# Reshaping a minibinder against bacterial tRNA-specific adenosine deaminase

The surface this binder covers on bacterial tRNA-specific adenosine deaminase is a patch of strands and loops, with exposed tyrosine and glycine residues bordered by charged side chains. The binder is a helical protein of 83 residues.

Target sequence: MTSRRQPRFMDRALEQARAAAAAGEVPVGAVVVEAATGRILAEARNRTEELNDPSAHAELLAIRAAAALMESPRLPDCDLYVTLEPCPMCAGAIAFARLRRVYYGAGDPKGGAVDHGVRLFDQPTCHHRPEVYGGIGETESAVLLRDFFQARR

Starting binder: QRDFAGLSPERAEALRRLHEAAMELATPEQRERFRRLRERRPLRVALFQLVGKLSDEQFEALLRRHPELAGVAEEARDTYYGQ

Predicted complex (target, then binder):
Amino acid sequence: MTSRRQPRFMDRALEQARAAAAAGEVPVGAVVVEAATGRILAEARNRTEELNDPSAHAELLAIRAAAALMESPRLPDCDLYVTLEPCPMCAGAIAFARLRRVYYGAGDPKGGAVDHGVRLFDQPTCHHRPEVYGGIGETESAVLLRDFFQARR
Amino acid sequence: QRDFAGLSPERAEALRRLHEAAMELATPEQRERFRRLRERRPLRVALFQLVGKLSDEQFEALLRRHPELAGVAEEARDTYYGQ
Repeated sequence: MTSRRQPRFMDRALEQARAAAAAGEVPVGAVVVEAATGRILAEARNRTEELNDPSAHAELLAIRAAAALMESPRLPDCDLYVTLEPCPMCAGAIAFARLRRVYYGAGDPKGGAVDHGVRLFDQPTCHHRPEVYGGIGETESAVLLRDFFQARR
Repeated sequence: QRDFAGLSPERAEALRRLHEAAMELATPEQRERFRRLRERRPLRVALFQLVGKLSDEQFEALLRRHPELAGVAEEARDTYYGQ
């Protein structure tokens, strides 16, 4: 019996990350998915340099687009796939959006806020905790980040 | 944090058995990664990473030894499989 294949939404996030690298942006990509249907609600990449916006992270842009599409600031039945561990700002956005799950790729010991740093979802003032799965395609995410920064020494 | 909150008795038992089975097959390094993750995550989440990242040989052995766990084991594998 062959295993049933699931769509690999992290591959879509990685496509966005590669597009960010090609545009001279830190290579982070994100996808928001409606869990029950597998419908992709939004895809985004890092655009901080393009937009002169320090908050234009892939996660934040994807969450905002998905919320606009759904006409709701809350996305409790949606999952986020992002190629890098969310920073404190994006972890906050995830919590306010009430996302069901976060799947992230590479960990970020220096800037991450989920399994490193402040560990935002564990804080008493954070009123929503998504289920978190790290390490999804982490090798591919980490290689992309390493290659990006090495090319720009 | 409650490891089995909101789970049926049957699903909770399946996760408990999966935990035992996976630990039998895990390398010392895999066990240590699991213990570190358990410090901050419920059993289900840490277990899914452990099982999802087993080698193909380990996963096949898991299913061979514990065919009754195939459903929950494949759920964990699907979360990480294809990486």

All structures and binding effects here are computed rather than measured, and may be mistaken. Each trial makes swaps in the reference, the best design so far, and is compared with it.

## Trial 1: R41F/F48L

Binder R41, in a loop, forms a salt bridge with target D115, while F48 on helix 3 rests against target Y133. With both swapped, predicted affinity falls, and the binder cannot be placed reliably. Losing either the charge or the ring could be responsible.

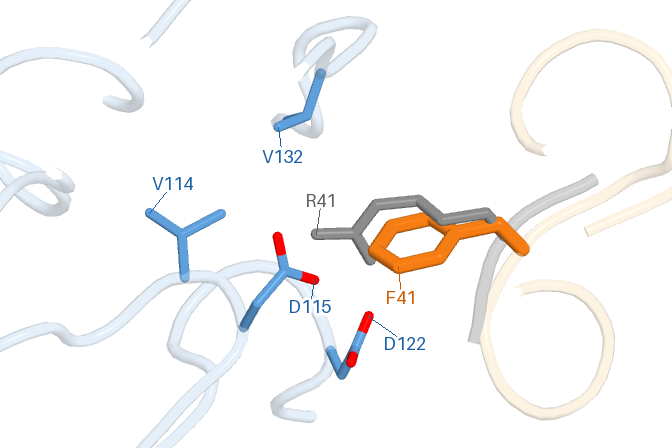
R41F overlaid on the earlier pose, with the old side chain gray, the new one orange, and target V114, D115, D122 and V132 blue. In every panel, a dashed line is a polar contact in that particular model; the text counts only contacts that most of the models share.

## Trial 2: R41N

This time only the arginine paired with target D115 changes. The variant is a poorer predicted binder, with no dependable pose. Asparagine is polar but short and neutral, so the position probably needs charge, reach or both.

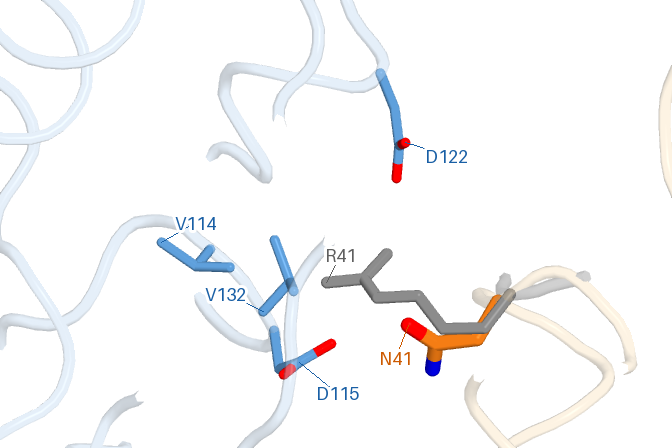
R41N overlaid on the earlier pose, near target V114, D115, D122 and V132.

## Trial 3: R44E

On helix 3, R44 makes a salt bridge with target E131. Reversing its charge is predicted to be harmful. No clear complex emerges, plausibly because two carboxylates would now face each other.

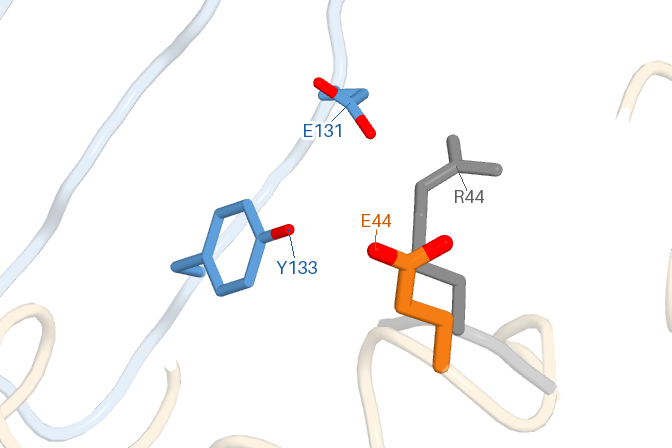
R44E beside target E131 and Y133.

## Trial 4: G82R

G82, in the binder's tail, hydrogen-bonds through its backbone to target R8. Predicted affinity is lower with arginine, and the placement becomes uncertain. The tail may need glycine's flexibility, or the added charge may repel target R8.

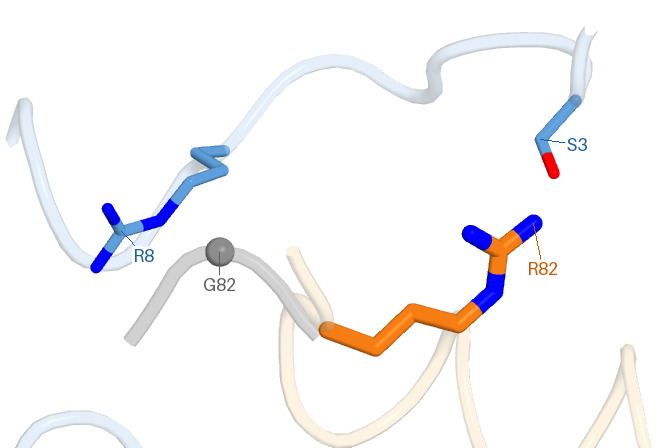
G82R overlaid on the earlier pose, near target S3 and R8.

## Trial 5: K53R

K53 on helix 3 bonds to the backbone of target G135 and pairs with target E138. Arginine keeps the charge. Predicted affinity falls, leaving no trustworthy pose; perhaps the broader guanidinium group cannot reproduce lysine's geometry.

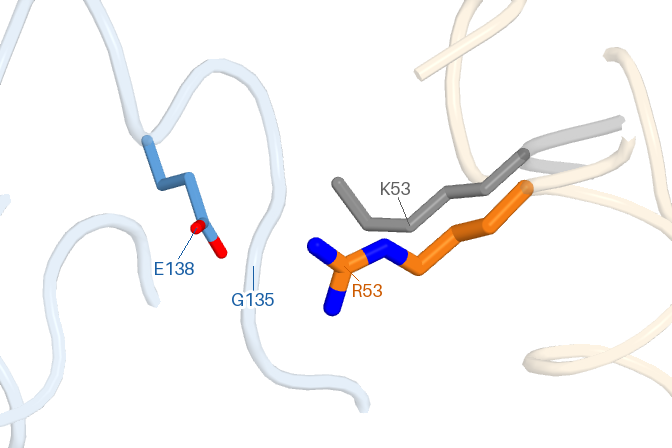
K53R beside target G135 and E138.

## Trial 6: R44E/Y81K

The charge reversal opposite target E131 returns, alongside a swap at Y81, a helix 5 residue with no steady target contact. Predicted affinity is about unchanged, and the starting design remains the reference.

The binder shifts, setting E44 against target Y133, its R11 against target E131 and its T79 against target I136. Since R44E alone was unfavorable, Y81K appears to compensate, though K81 finds no lasting partner to explain how.

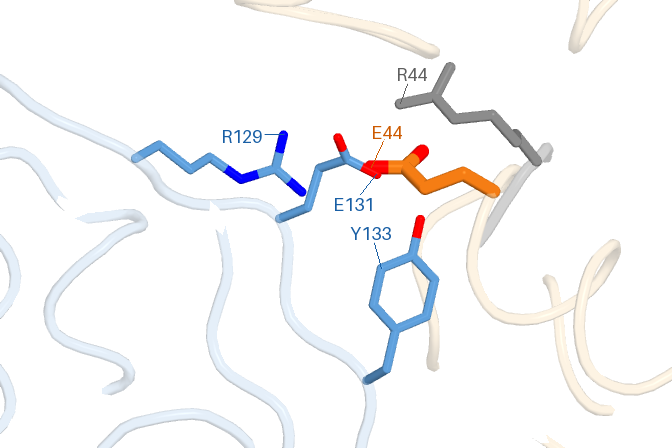
R44E with target R129, E131 and Y133.

## Trial 7: F48E/Q49S

Of these helix 3 neighbors, F48 leans on target Y133 and Q49 just grazes target G134. Together the swaps make a poorer predicted binder whose position is unresolved. A carboxylate is probably a bad substitute for a ring against tyrosine, but the serine may contribute too.

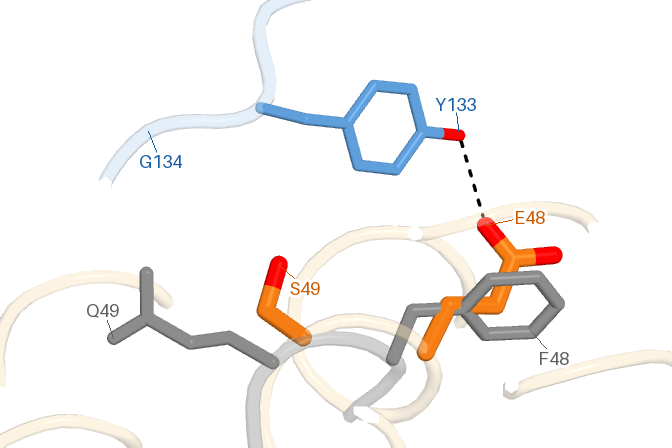
F48E/Q49S beside target Y133 and G134.

## Trial 8: F48L/Y80M

Both original rings contact target Y133. Y80, on helix 5, also lies against target G135 and I136 and hydrogen-bonds to the G134 backbone. The pair of swaps is predicted to be harmful, and no convincing pose remains. Both replacements are hydrophobic, which suggests that ring shape or the hydrogen bond matters beyond simple greasiness.

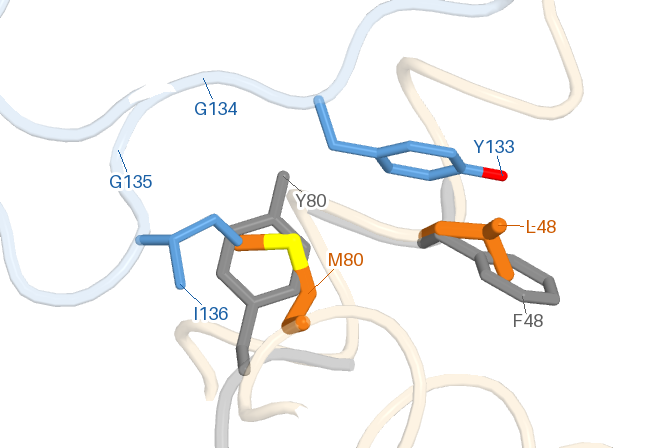
F48L/Y80M overlaid on the earlier pose, along target Y133, G134, G135 and I136.

## Trial 9: L50F

L50 sits on helix 3 without consistently touching the target. With phenylalanine there, predicted affinity rises, and L50F enters the reference.

F50 makes no steady contact either. The pose moves, bringing binder R11 onto target E131 and breaking the salt bridges from R41 and R44 to target D115 and E131. These contacts do not explain the gain; the larger residue may alter how the binder's helices pack.

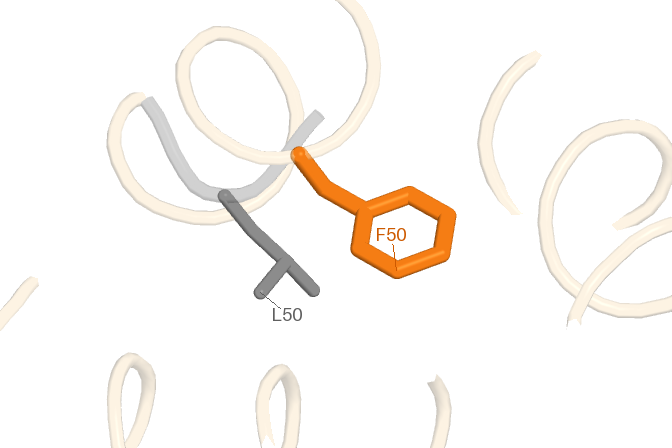
L50F, with no target residue close enough to draw.

## Trial 10: V45I/Y80E

In the new reference, V45 on helix 3 brushes target V132 and Y133, while Y80 still contacts target Y133, I136 and the G134 backbone. Predicted affinity falls steeply, and the complex becomes ill defined. Trading a well-connected ring for a charge seems the likelier cause, although isoleucine's effect is not separated.

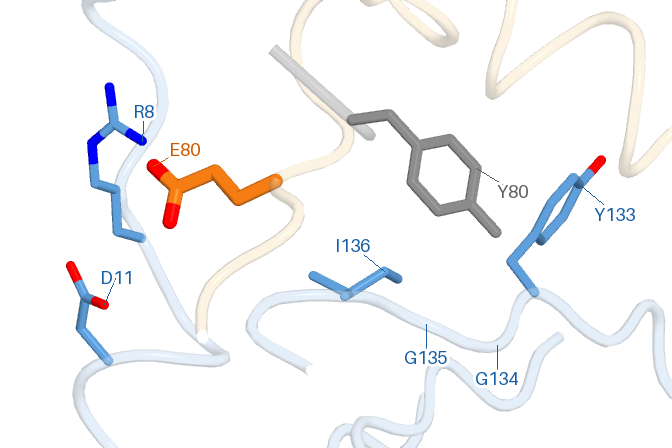
Y80E overlaid on the earlier pose, near target residues including Y133, G134 and I136.

## Trial 11: G6A/V45S

Binder G6 is a loop residue without a regular target partner, and V45 only lightly meets target V132 and Y133. This variant has lower predicted affinity.

In a shifted pose, S45 touches target Y133, and both S45 and R41 bond to the target G134 backbone. However, T79 and Y80 leave target Y133, and R44 loses a bond to the target V132 backbone. The new contacts apparently fail to repay those losses.

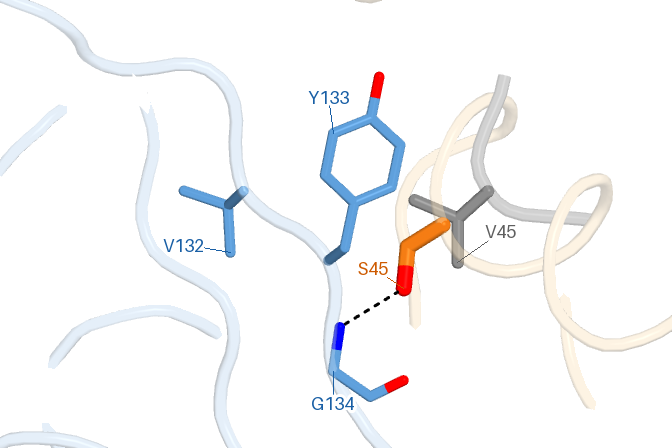
V45S beside target V132, Y133 and G134.

## Trial 12: D78E

D78 on helix 5 makes glancing contact with target R4 and Q6, and the swap adds one methylene. The result is a far poorer predicted binder that cannot be docked with confidence. Such faint contacts do not account for so large an effect.

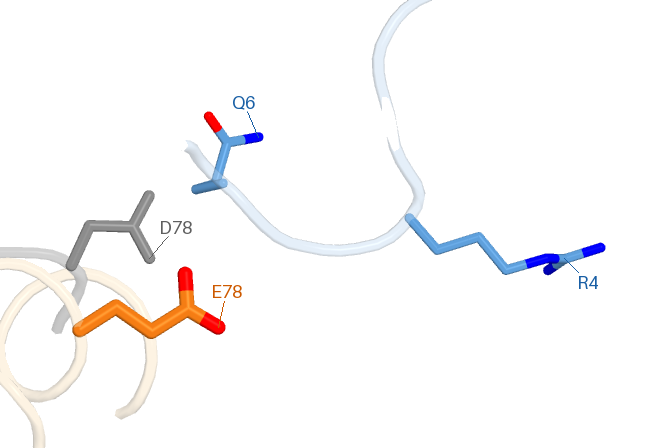
D78E near target R4 and Q6.

## Trial 13: T79S/Q83Y

T79 on helix 5 nestles against target Y103, Y133 and I136. The terminal Q83 touches target I136 and bonds to the G137 backbone. Swapping both is predicted to be very harmful, with no reliable structure to inspect. Losing threonine's methyl could loosen the packing, or tyrosine could fit badly at the tail.

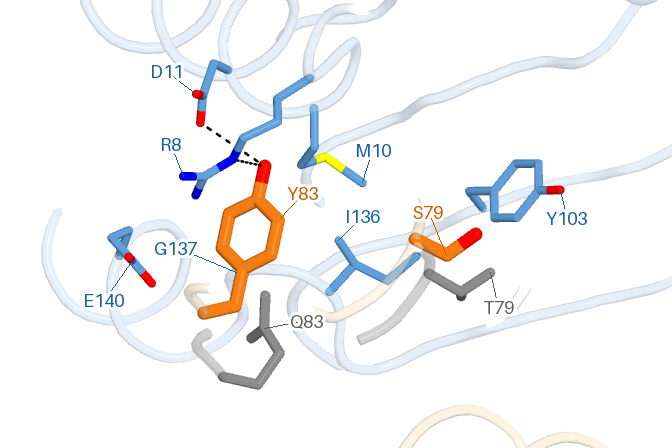
T79S/Q83Y among target residues including Y103, I136 and G137.

## Trial 14: K53Q/R77Y

K53 no longer has a steady partner in this reference, and R77 on helix 5 lies close to the like charge of target R4. Predicted affinity rises sharply, so both swaps join L50F in the reference.

Y77 settles against target R5, while Q53 skims target G134 and G135. As the binder moves, its R40 gains a salt bridge with target D122 and contact with target R119. Its L7 and R11 leave target E131, and R11 also draws away from target R101. Relief of repulsion is a plausible contributor, but neither swap is tested alone.

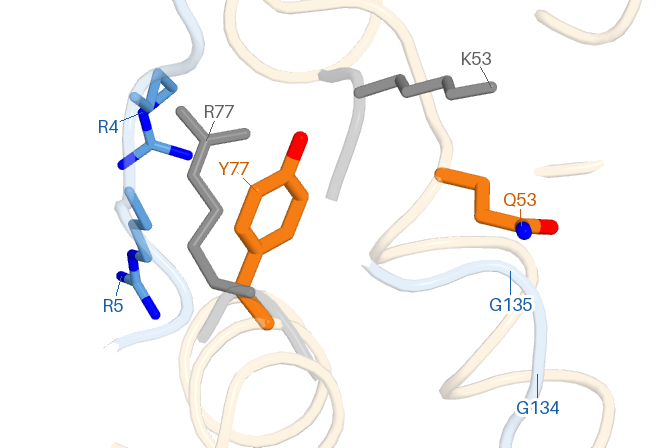
K53Q/R77Y with target R4, R5, G134 and G135.

## Trial 15: T79L

T79 now touches target Y133 and bonds through its backbone to target Y103. Leucine is predicted to be harmless, but offers no clear gain and is not kept. Both contacts survive, as suits a backbone bond and a nonpolar contact. L79 also reaches target R101, and Y80 and Y81 add contacts with target I136, apparently to little effect.

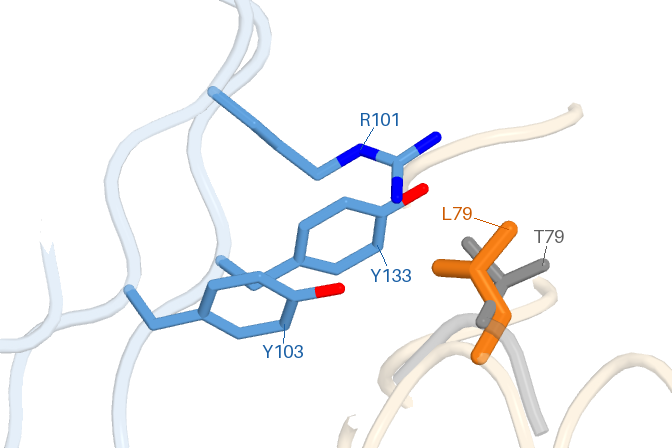
T79L beside target R101, Y103 and Y133.

## Trial 16: Q49E/Y77R

Q49 now lies along target Y133 and G134, bonding to the latter's backbone, and Y77 rests on target R5. Predicted affinity is much lower after these swaps.

Neither new residue holds a contact. R40 leaves target R119 and D122, and binder R11 returns near target R101 and E131. This reversal with Q53 still present hints that Y77 matters, but glutamate also lacks the hydrogen-bond donor of Q49.

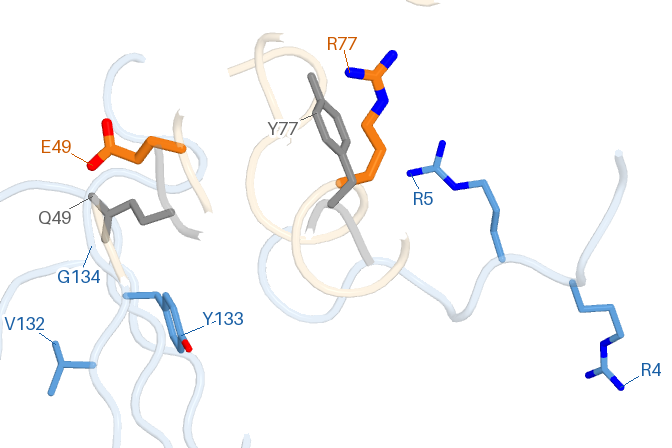
Q49E/Y77R with target R4, R5, V132, Y133 and G134.

## Trial 17: R40P/Y81S

R40 on helix 2 bridges target D115 and D122, bonds to the V114 backbone and lies against R119. Y81 covers target R5 and P7. Predicted affinity falls a long way.

P40 disengages, S81 only brushes target R4, R5 and Q6, and Y77 loses target R5 as the pose shifts. A new salt bridge from binder D56 to target R4 seems insufficient compensation, and proline may also distort the helix.

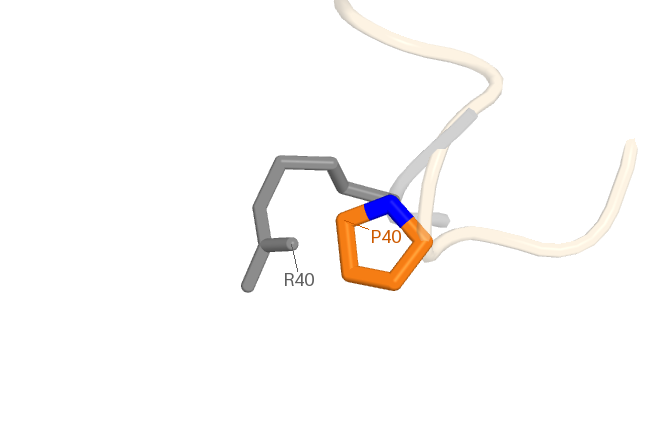
R40P, with the old binder overlaid on the new pose and no target residue close enough to draw.

## Trial 18: L54F

L54, in the loop after helix 3, has no persistent target contact. Predicted affinity holds roughly level, and the swap is not carried forward. F54 is likewise unengaged, so the ring probably has little influence on the interface.

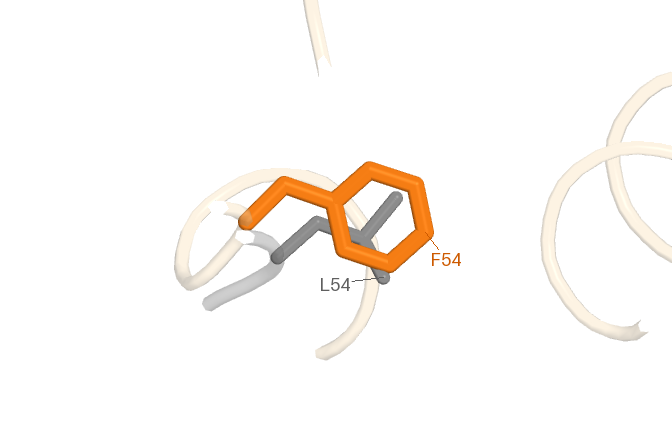
L54F, with no target residue within drawing range.

## What the predictions favor

The best design comes from trial 14 and carries L50F/K53Q/R77Y. It is a far better predicted binder than the start, with a confidently modelled interface.

Final binder: QRDFAGLSPERAEALRRLHEAAMELATPEQRERFRRLRERRPLRVALFQFVGQLSDEQFEALLRRHPELAGVAEEAYDTYYGQ

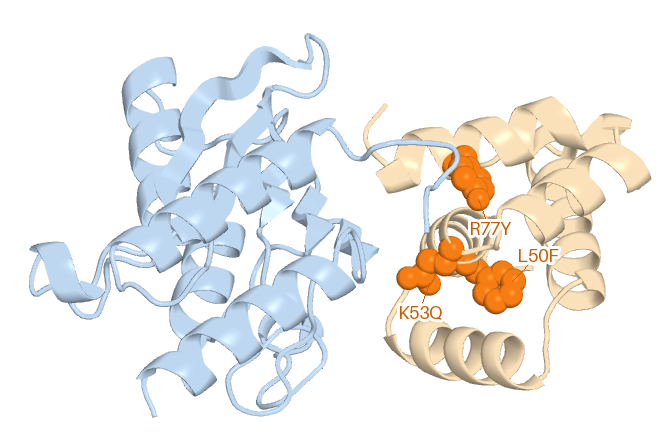
The final complex, with the target pale blue, the binder pale orange and the L50F/K53Q/R77Y side chains as orange spheres.

At the center, the predictions favor packing around target Y133, supplied by binder V45, Q49, T79 and Y80, with the Q49 amide and Y80 hydroxyl suited to bonding the target G134 backbone. Position 79 also accepts leucine. Alongside, long positive side chains suit the acidic sites: binder R40, R41 and R44 together engage target D115, D122 and E131.

Near the target's basic N-terminus, the favored design puts tyrosines at binder positions 77 and 81, both against target R5. Phenylalanine at 50 appears to help indirectly, while the separate value of Q53 is unknown.

The predictions argue against removing the charge at binder position 41, reversing it at 44 alone, lengthening D78, or placing arginine at 53 or 82. Paired swaps also warn, less specifically, against proline at 40, acids at 48, 49 or 80, and giving up the rings at 48, 77 or 80.